Minibinder design against a CRP-like cAMP-binding protein

This site on a CRP-like cAMP-binding protein from Actinomycetes poses a mixed chemical problem. Hydrophobic side chains from a helix, strands and a loop lie among exposed backbone groups and scattered charges, so a binder must cover nonpolar surface without leaving buried polar groups unpaired.

Target sequence: MLGATPLFGGLGERELAGLAGRSTARRLRRGQLLFVEGELSEHLYVVASGRVKVLVTSPRGEELLLSVVGPGDALGELSVLDGLPRSATAEAIEDTTLVSVPSVVVAELLASSPGLALSWAQELSASVRRLTGSTSDLVFLDLPRRLAKFLLGADSGGTVELGLSQSELAARLGVARQSLNRALSSLQNRGWVRVDGARVVIHDRPALERFSSS

Starting minibinder, 73 residues: MDEVEEKTIKIYEEFKDGKLTPEELRKALKDVVDDEDAEIFAGFFELFVKNGKAKDPEDVLYILRGRRRRRRR

Here is the predicted structure of the unmutated complex.
């Protein structure tokens, strides 16, 4: 969720050495949980390799994918800030290794380093702004439009490398896989995109842009 | 600066310059330090590079020295 480097930016020799000295490695196999929503917080994690999905689950068991994090990204930072239980579940989507940092070490650094605390506040502010946009999209856009907007935001030279399974993408958009497939087919039938294995090719970006904002 | 420190800094410089994938980074580090330290260094190196504000080679030494202190127990 938060950017990785600002979390530990501006640290000097004593702080970095202390942080590194009190860190351990954590390993997960694909499908293993790093932590679950509601669990007490004891560690912050930085991804060294692999990928971890962050999700919440409705009372009926429906999953909403909040983010996927990879190398250099941090997990579990909110509980360090507010002392509350984990706000989401974290699950490895491939074999993953992480640096595990005790929450108390991070809290001590935040308390003693105003520059670090400011960096965390700035990253949290950015996250709130992104959440505001995502919430607005859920209120004002139907699924095909939300999918179009997602593809446009992930576009690199006319191609989107999804990096997610279709089940994970459906969870990212808060829908069942069948609904996602119908939305993808809709955009493809209009000639705006083409699904090509694990990637989506954007054929008509201007049309997709007009659609996402209509 | 000893041989482990020099090798670790060279690995960091290669990674910072985009010459190593995350997996290649871990492999290279495992040739120089033990497996846990390699994972810890890989995580910090990924963290340092991700924002495009790569840290000085001195920061690599700080991390390594922190890991060495842990081993005195």
């Amino acid at each position: 969720m938060l950017g990785a480097t600002p979390l530990f930016g501006g640290l000097g020799e004593r702080e970095l050495a202390g942080l590194a000295g009190r860190s351990t490695a954590r390993r997960l196999r694909r499908g293993q949980l790093l932590f679950v929503e509601g669990e007490l917080s004891e560690h912050l994690y930085v991804v060294a390799s692999g990928r971890v999905k962050v999700l919440v689950t409705s009372p009926r068991g429906e999953e909403l994918l909040l983010s996927v994090v990879g190398p250099g990204d941090a997990l579990g930072e909110l509980s360090v800030l507010d002392g509350l239980p984990r706000s989401a579940t974290a699950e490895a989507i491939e074999d993953t290794t992480l640096v595990s940092v005790p929450s108390v070490v991070v809290a001590e650094l935040l308390a003693s380093s105003p520059g670090l605390a400011l960096s965390w506040a700035q990253e949290l502010s950015a996250s709130v702004r992104r959440l505001t946009g995502s919430t607005s999209d859920l209120v004002f856009l139907d699924l095909p439009r939300r999918l179009a907007k997602f593809l446009l935001g992930a576009d690199s030279g006319g191609t989107v490398e999804l990096g997610l399974s279709q089940s994970e993408l459906a969870a990212r958009l808060g829908v069942a896989r069948q609904s996602l497939n119908r939305a993808l087919s809709s955009l493809q039938n209009r000639g705006w995109v083409r699904v090509d294995g694990a990637r989506v090719v954007i054929h008509d970006r201007p049309a997709l842009e007009r659609f996402s904002s209509s | 600066m000893d041989e482990v420190e020099e090798k670790t800094i060279k690995i960091y410089e290669e990674f910072k310059d985009g010459k190593l994938t995350p997996e290649e980074l871990r492999k290279a580090l495992k040739d120089v330090v033990d497996d846990e330290d390699a994972e810890i260094f890989a995580g910090f190196f990924e963290l340092f590079v991700k924002n495009g504000k790569a840290k000085d080679p001195e920061d690599v030494l700080y991390i390594l020295r922190g890991r060495r202190r842990r081993r005195r127990r």

The binder meets the site mainly through helix 3, which crosses the target's strands, and helix 4, which lies against a target helix. Every mutation is in the binder, and each mutant is built on and compared with the current lead. All structures and outcomes here are computed predictions, untested by experiment.

1. Carrying Glu39Asp, Glu46Lys and Tyr62Ala, the complex is predicted to be more stable than with the starting design. On helix 3, Asp39 keeps the salt bridge to target Arg27, while Lys46 adds a hydrogen bond to the backbone of target Ala48. On helix 4, Ala62 still touches target Glu13 but gives up Gly12 and Leu16. No single mutation can be credited, and all three enter the current lead.

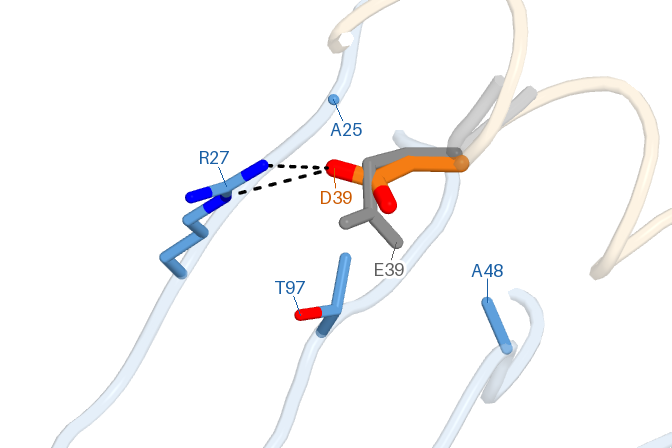
Glu39Asp, with the old side chain gray, the new one orange, and target Ala25, Arg27, Ala48 and Thr97 blue. The close-ups each come from a single predicted structure, whose polar contacts are dashed; the text follows the consensus of the predictions, so the two can differ.

2. Two changes are made to helix 3: Asp39Gln and Phe44Met. The predicted outcome for binding is a large decline. Gln39 trades the salt bridge with target Arg27 for backbone hydrogen bonds to Arg26 and Leu98. Met44 touches target Leu19 and Ala20 but misses Phe8 and Val99, which the ring reaches. Losing either the charge pair or the aromatic packing could be responsible.

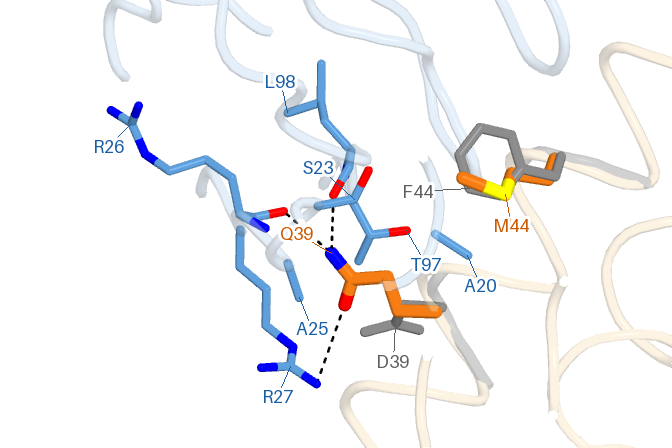
Asp39Gln and Phe44Met, with target Ala20, Arg26, Arg27 and Leu98.

3. The Asp59Gln mutant is predicted to bind less strongly than the current lead. On helix 4, Gln59 removes a negative charge near target Glu13 and forms a hydrogen bond to the backbone of target Leu11. Both look helpful, and although binder Arg70 loses its backbone bond to target Gly21, the contacts do not clearly explain the decline.

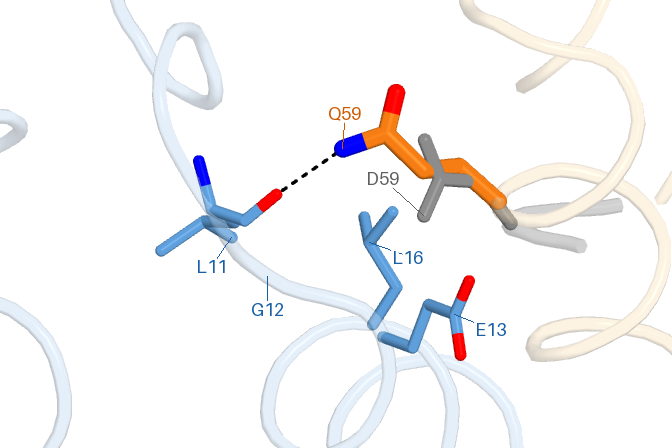
Asp59Gln, with target Leu11, Gly12, Glu13 and Leu16.

4. With Leu47Tyr and Phe48Ala in helix 3, the modelled complex appears far less stable than that of the current lead. Tyr47 keeps leucine's contacts with target Phe8, Val46 and Gly72 and adds backbone hydrogen bonds to Thr5 and Leu7. Ala48 loses a marginal contact with target Phe8 and Leu16. The tyrosine may fit with strain, or Phe48 may support the binder's own fold.

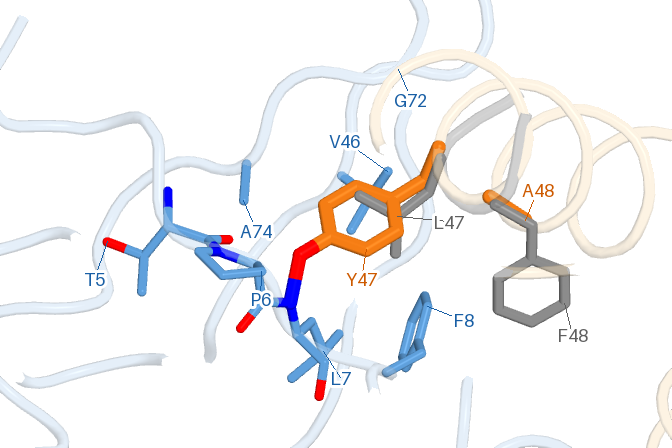
Leu47Tyr and Phe48Ala, with target Thr5, Leu7, Phe8 and Val46.

5. Helix 3 receives Glu36Met, Gly43Ile and Lys46Thr, and predicted binding falls sharply. Met36 and Thr46 lose steady contact, removing backbone hydrogen bonds to target Ala25 and Ala48. Ile43 rests against target Ala48 and Val99, but binder Ile40, Leu47 and Lys50 each lose contact surface, suggesting that its bulk props the helix away from the strands.

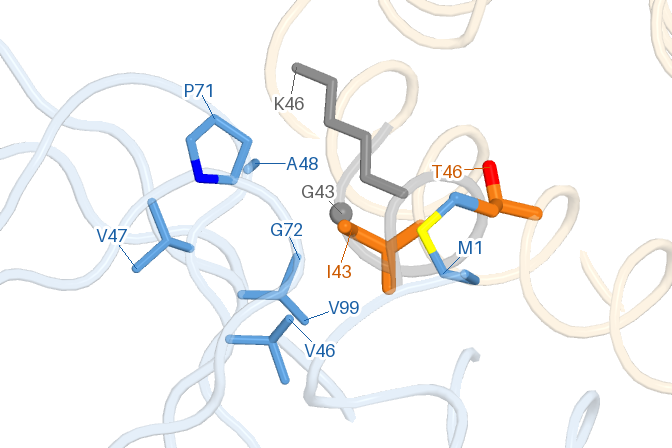
Gly43Ile and Lys46Thr, with target Ala48, Pro71 and Val99.

6. The mutant with Lys53Gln and Glu58Ser is expected to bind more strongly than the current lead. In the loop after helix 3, Gln53 keeps contact with target Gly9 and adds a hydrogen bond to the Pro6 backbone. On helix 4, Ser58 replaces an acid beside target Glu13 with a hydrogen bond donor, plausibly a better partner. Both mutations are carried forward.

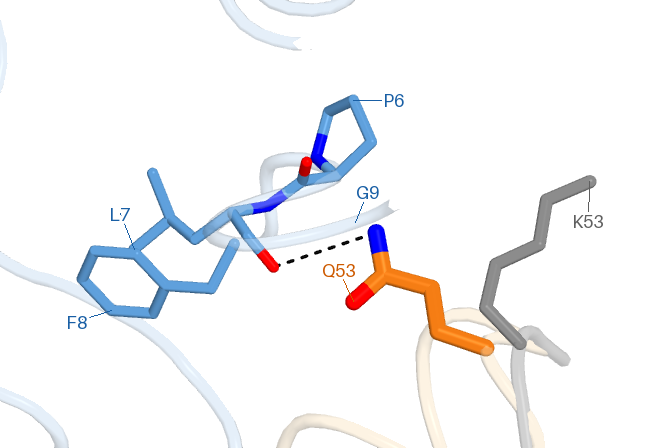
Lys53Gln, with target Pro6, Leu7, Phe8 and Gly9.

7. Carrying Ile63Met, the complex is computed to be more stable than that of the current lead. This helix 4 position keeps its contact with target Ala20 and now reaches Leu16, while binder Phe44 gains target Val101. The longer, unbranched side chain probably follows the hydrophobic face of the target helix more closely. Met63 joins the current lead.

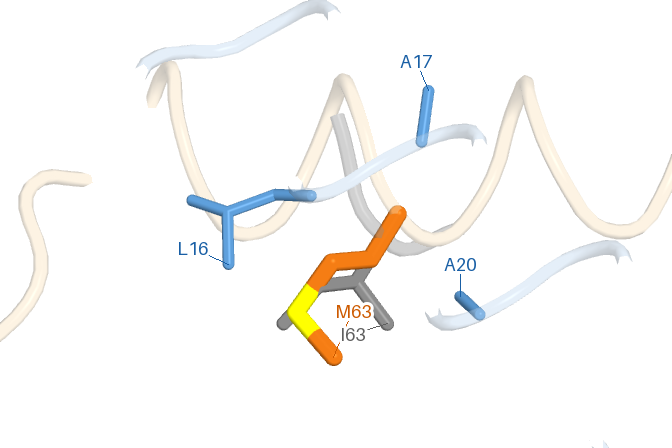
Ile63Met, with target Leu16, Ala17 and Ala20.

8. The binder takes Leu47Val, Ala62Ser and Arg69Gly, and the predicted outcome is a decline. The shorter Val47 no longer reaches target Phe8. Ser62 touches target Glu13 as alanine does, and Gly69 gives up only a glancing contact with target Ala17. Lost hydrophobic packing is a plausible cause, though glycine may also loosen helix 4.

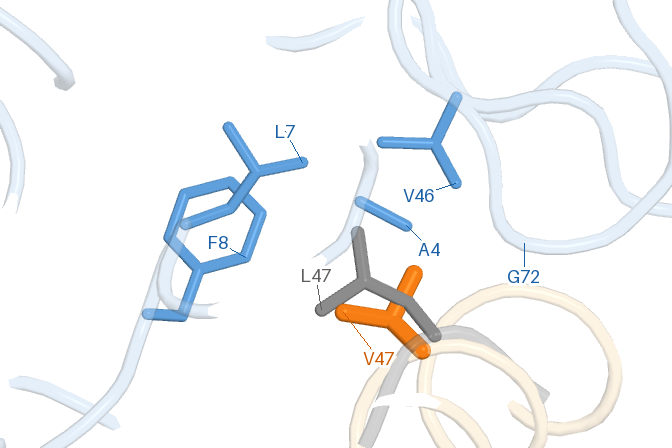
Leu47Val, with target Phe8, Val46 and Gly72.

9. The Phe44Tyr mutant is predicted to bind about as strongly as the current lead. The ring still sits against target Phe8, Leu19 and Val99, gaining a hydrogen bond to Ser23 while losing Val101. The new bond may only repay the cost of taking a hydroxyl out of water. The binder keeps Phe44.

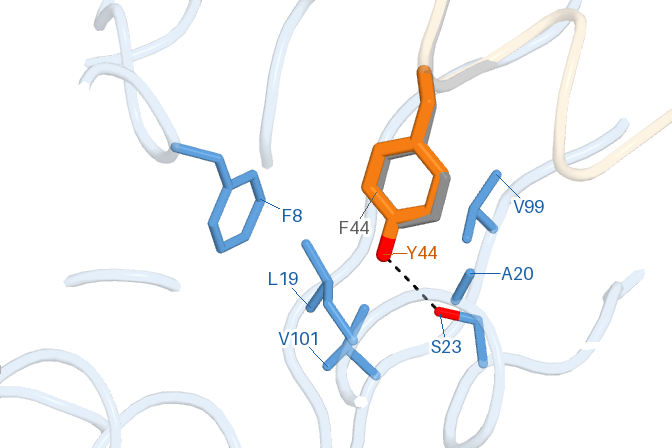
Phe44Tyr, with target Phe8, Leu19, Ser23, Val99 and Val101.

10. With Asp35Glu, Leu47Trp and Phe48Leu in helix 3, the modelled complex appears far less stable than that of the current lead. The mutant cannot be placed reliably on the target, so its contacts are unknown. Binder Asp35 and Phe48 only graze the target beforehand, whereas Leu47 nestles against target Phe8, Val46 and Gly72, where tryptophan may be too large.

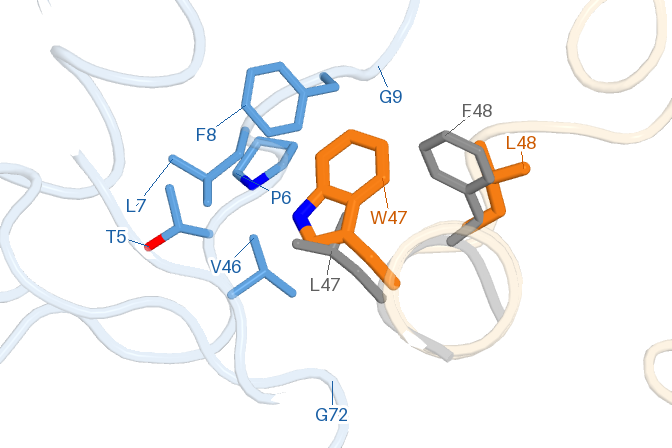
Leu47Trp and Phe48Leu laid onto the earlier design's pose, with target Phe8, Val46 and Gly72.

11. Three changes are made to helix 3: Ile40Glu, Gly43Ala and Leu47Val. Predicted binding drops steeply, and no dependable binding arrangement emerges. Glu40 would put a charge where isoleucine covers target Ser23, Thr24 and Val99. Ala43 would add bulk close to the strands, and Val47 would shorten a hydrophobic contact. Any of these could contribute.

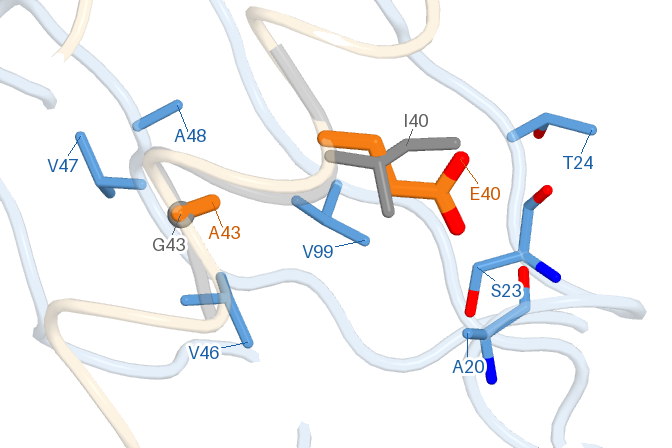
Ile40Glu and Gly43Ala laid onto the earlier design's pose, with target Ser23, Thr24, Ala48 and Val99.

12. The mutant with Lys46Gln and Asp59Gln is predicted to bind more strongly than the current lead. Gln46 keeps the backbone bond to target Ala48 without a charge. Gln59 again bonds to target Leu11 and removes an acid near Glu13, while binder Gln53 gains a backbone bond to target Phe8. Asp59Gln alone is unfavorable in mutant 3, so its effect may depend on Gln46 or on the mutations adopted since. Both are carried forward.

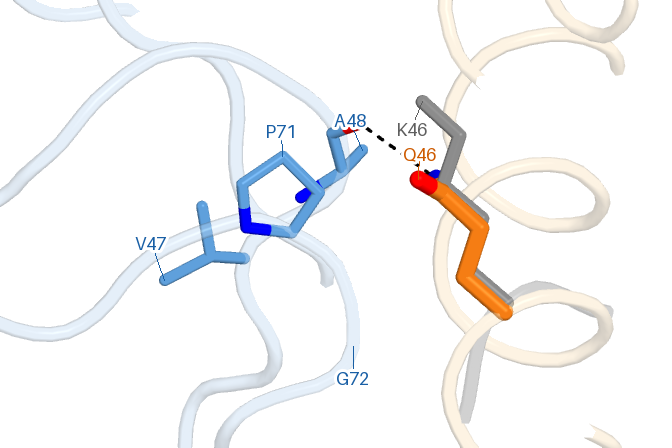
Lys46Gln, with target Val47, Ala48, Pro71 and Gly72.

13. Carrying Gln46Met and Gln53Asp, the modelled complex appears about as stable as that of the current lead. Met46 lies against target Ala48 and Pro71 without the hydrogen bond, and Asp53 bonds to the backbone of target Gly9 instead of Phe8. Binder Asn51 gains a backbone bond to target Thr5. Gains and losses seem to balance, and neither mutation is kept.

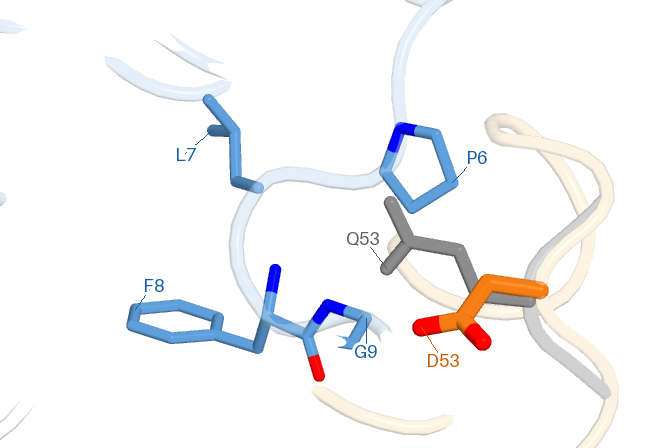
Gln53Asp, with target Pro6, Leu7, Phe8 and Gly9.

14. Helix 4 receives Ser58Glu and Arg67Trp, and the computed outcome for binding is a large decline. Glu58 loses the hydrogen bond to target Glu13 and returns an acid to its neighborhood. Trp67 covers target Ala20 and Gly21 but lacks arginine's bonds to the Ala20 and Ser23 backbone. Added nonpolar surface apparently cannot replace these polar links.

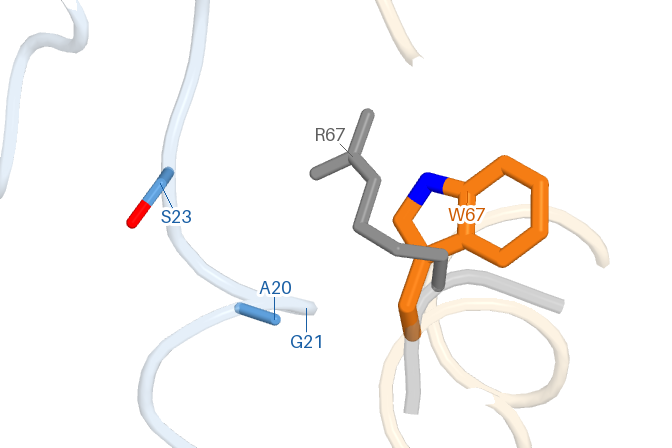
Arg67Trp, with target Ala20, Gly21 and Ser23.

15. The Gly66Ala mutant is expected to bind about as strongly as the current lead. Glycine at this helix 4 position only brushes target Ala17 and Gly21, and the added methyl settles against Ala17. That contact is probably too small to matter, and the binder keeps Gly66.

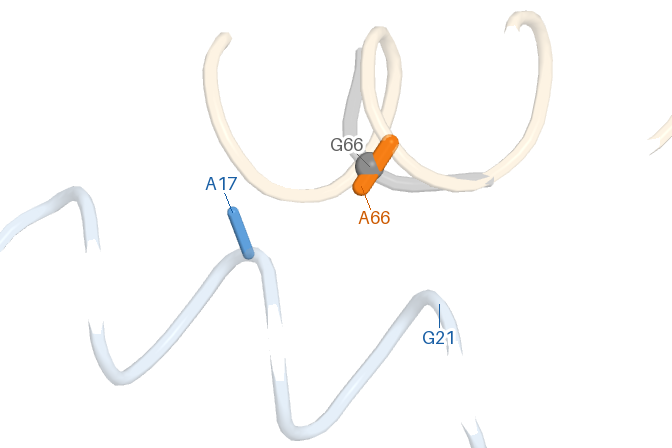
Gly66Ala, with target Ala17 and Gly21.

16. With Glu36Asp and Gln53Arg, the complex is predicted to be less stable than that of the current lead. Asp36 exchanges a backbone hydrogen bond to target Ala25 for a salt bridge with Arg27. Arg53 loses steady contact with the target loop from Leu7 to Gly9. The new charge pair seems insufficient to offset these losses.

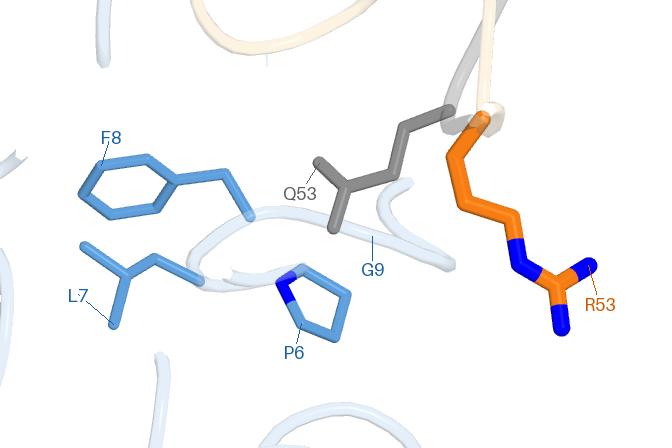
Gln53Arg, with target Pro6, Leu7, Phe8 and Gly9.

17. The binder takes Arg26Ser in helix 2 and Asn51Leu in helix 3, and predicted binding declines. Ser26 no longer reaches target Ser49. Leu51 meets target Pro6, where asparagine only skims Thr5 and Gly72, while binder Gln53 lets go of target Leu7 and Phe8 and bonds to Gly9. Either the lost contact or the rearrangement may be responsible.

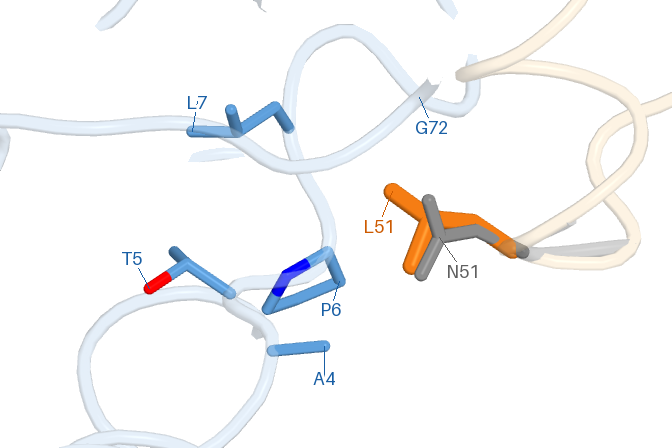
Asn51Leu, with target Thr5, Pro6, Leu7 and Gly72.

The best design overall is mutant 12, which has a confidently modelled interface and is predicted to bind far better than the start. It differs from the start by Glu39Asp, Glu46Gln, Lys53Gln, Glu58Ser, Asp59Gln, Tyr62Ala and Ile63Met.

Final sequence: MDEVEEKTIKIYEEFKDGKLTPEELRKALKDVVDDEDADIFAGFFQLFVKNGQAKDPSQVLAMLRGRRRRRRR

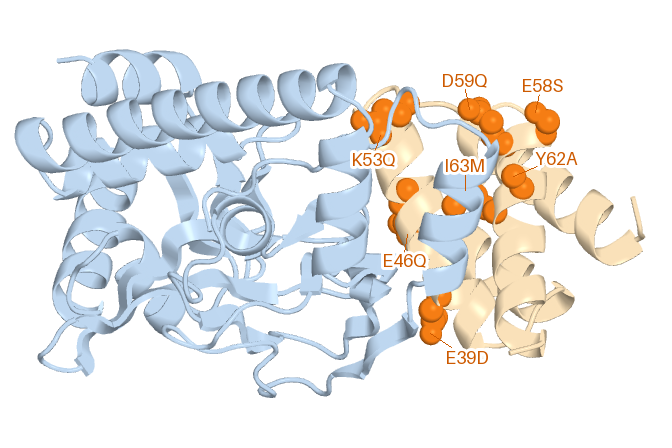
The final complex, with the target pale blue, the binder pale orange and side chains that differ from the start as orange spheres.

The predictions favor a hydrophobic center built from binder Ile40, Phe44, Leu47 and Met63, covering target Phe8, Leu16, Leu19, Ala20, Val46 and Val99. Position 44 suits an aromatic ring, either phenylalanine or tyrosine. Position 63 suits methionine, the only gain isolated by a single mutation. Leu47 and Gly43 appear best left alone, although their replacements always come with other mutations.

Around this center, the predictions favor side chains that bond to exposed target backbone: binder Glu36 to Ala25, Gln53 to Phe8, and Arg67 to Ala20 and Ser23. Gln46 and Gln59 do likewise, though the bond at 46 appears replaceable and the value of Gln59 seems to depend on context. Target Arg27 is paired with an acid at binder position 39, target Asp73 with Lys50, and target Glu13 with a neutral donor at 58. The predictions disfavor mutants that add charge at 40, add bulk at 43, resize 47, or strip away several polar links together, even when they gain other contacts.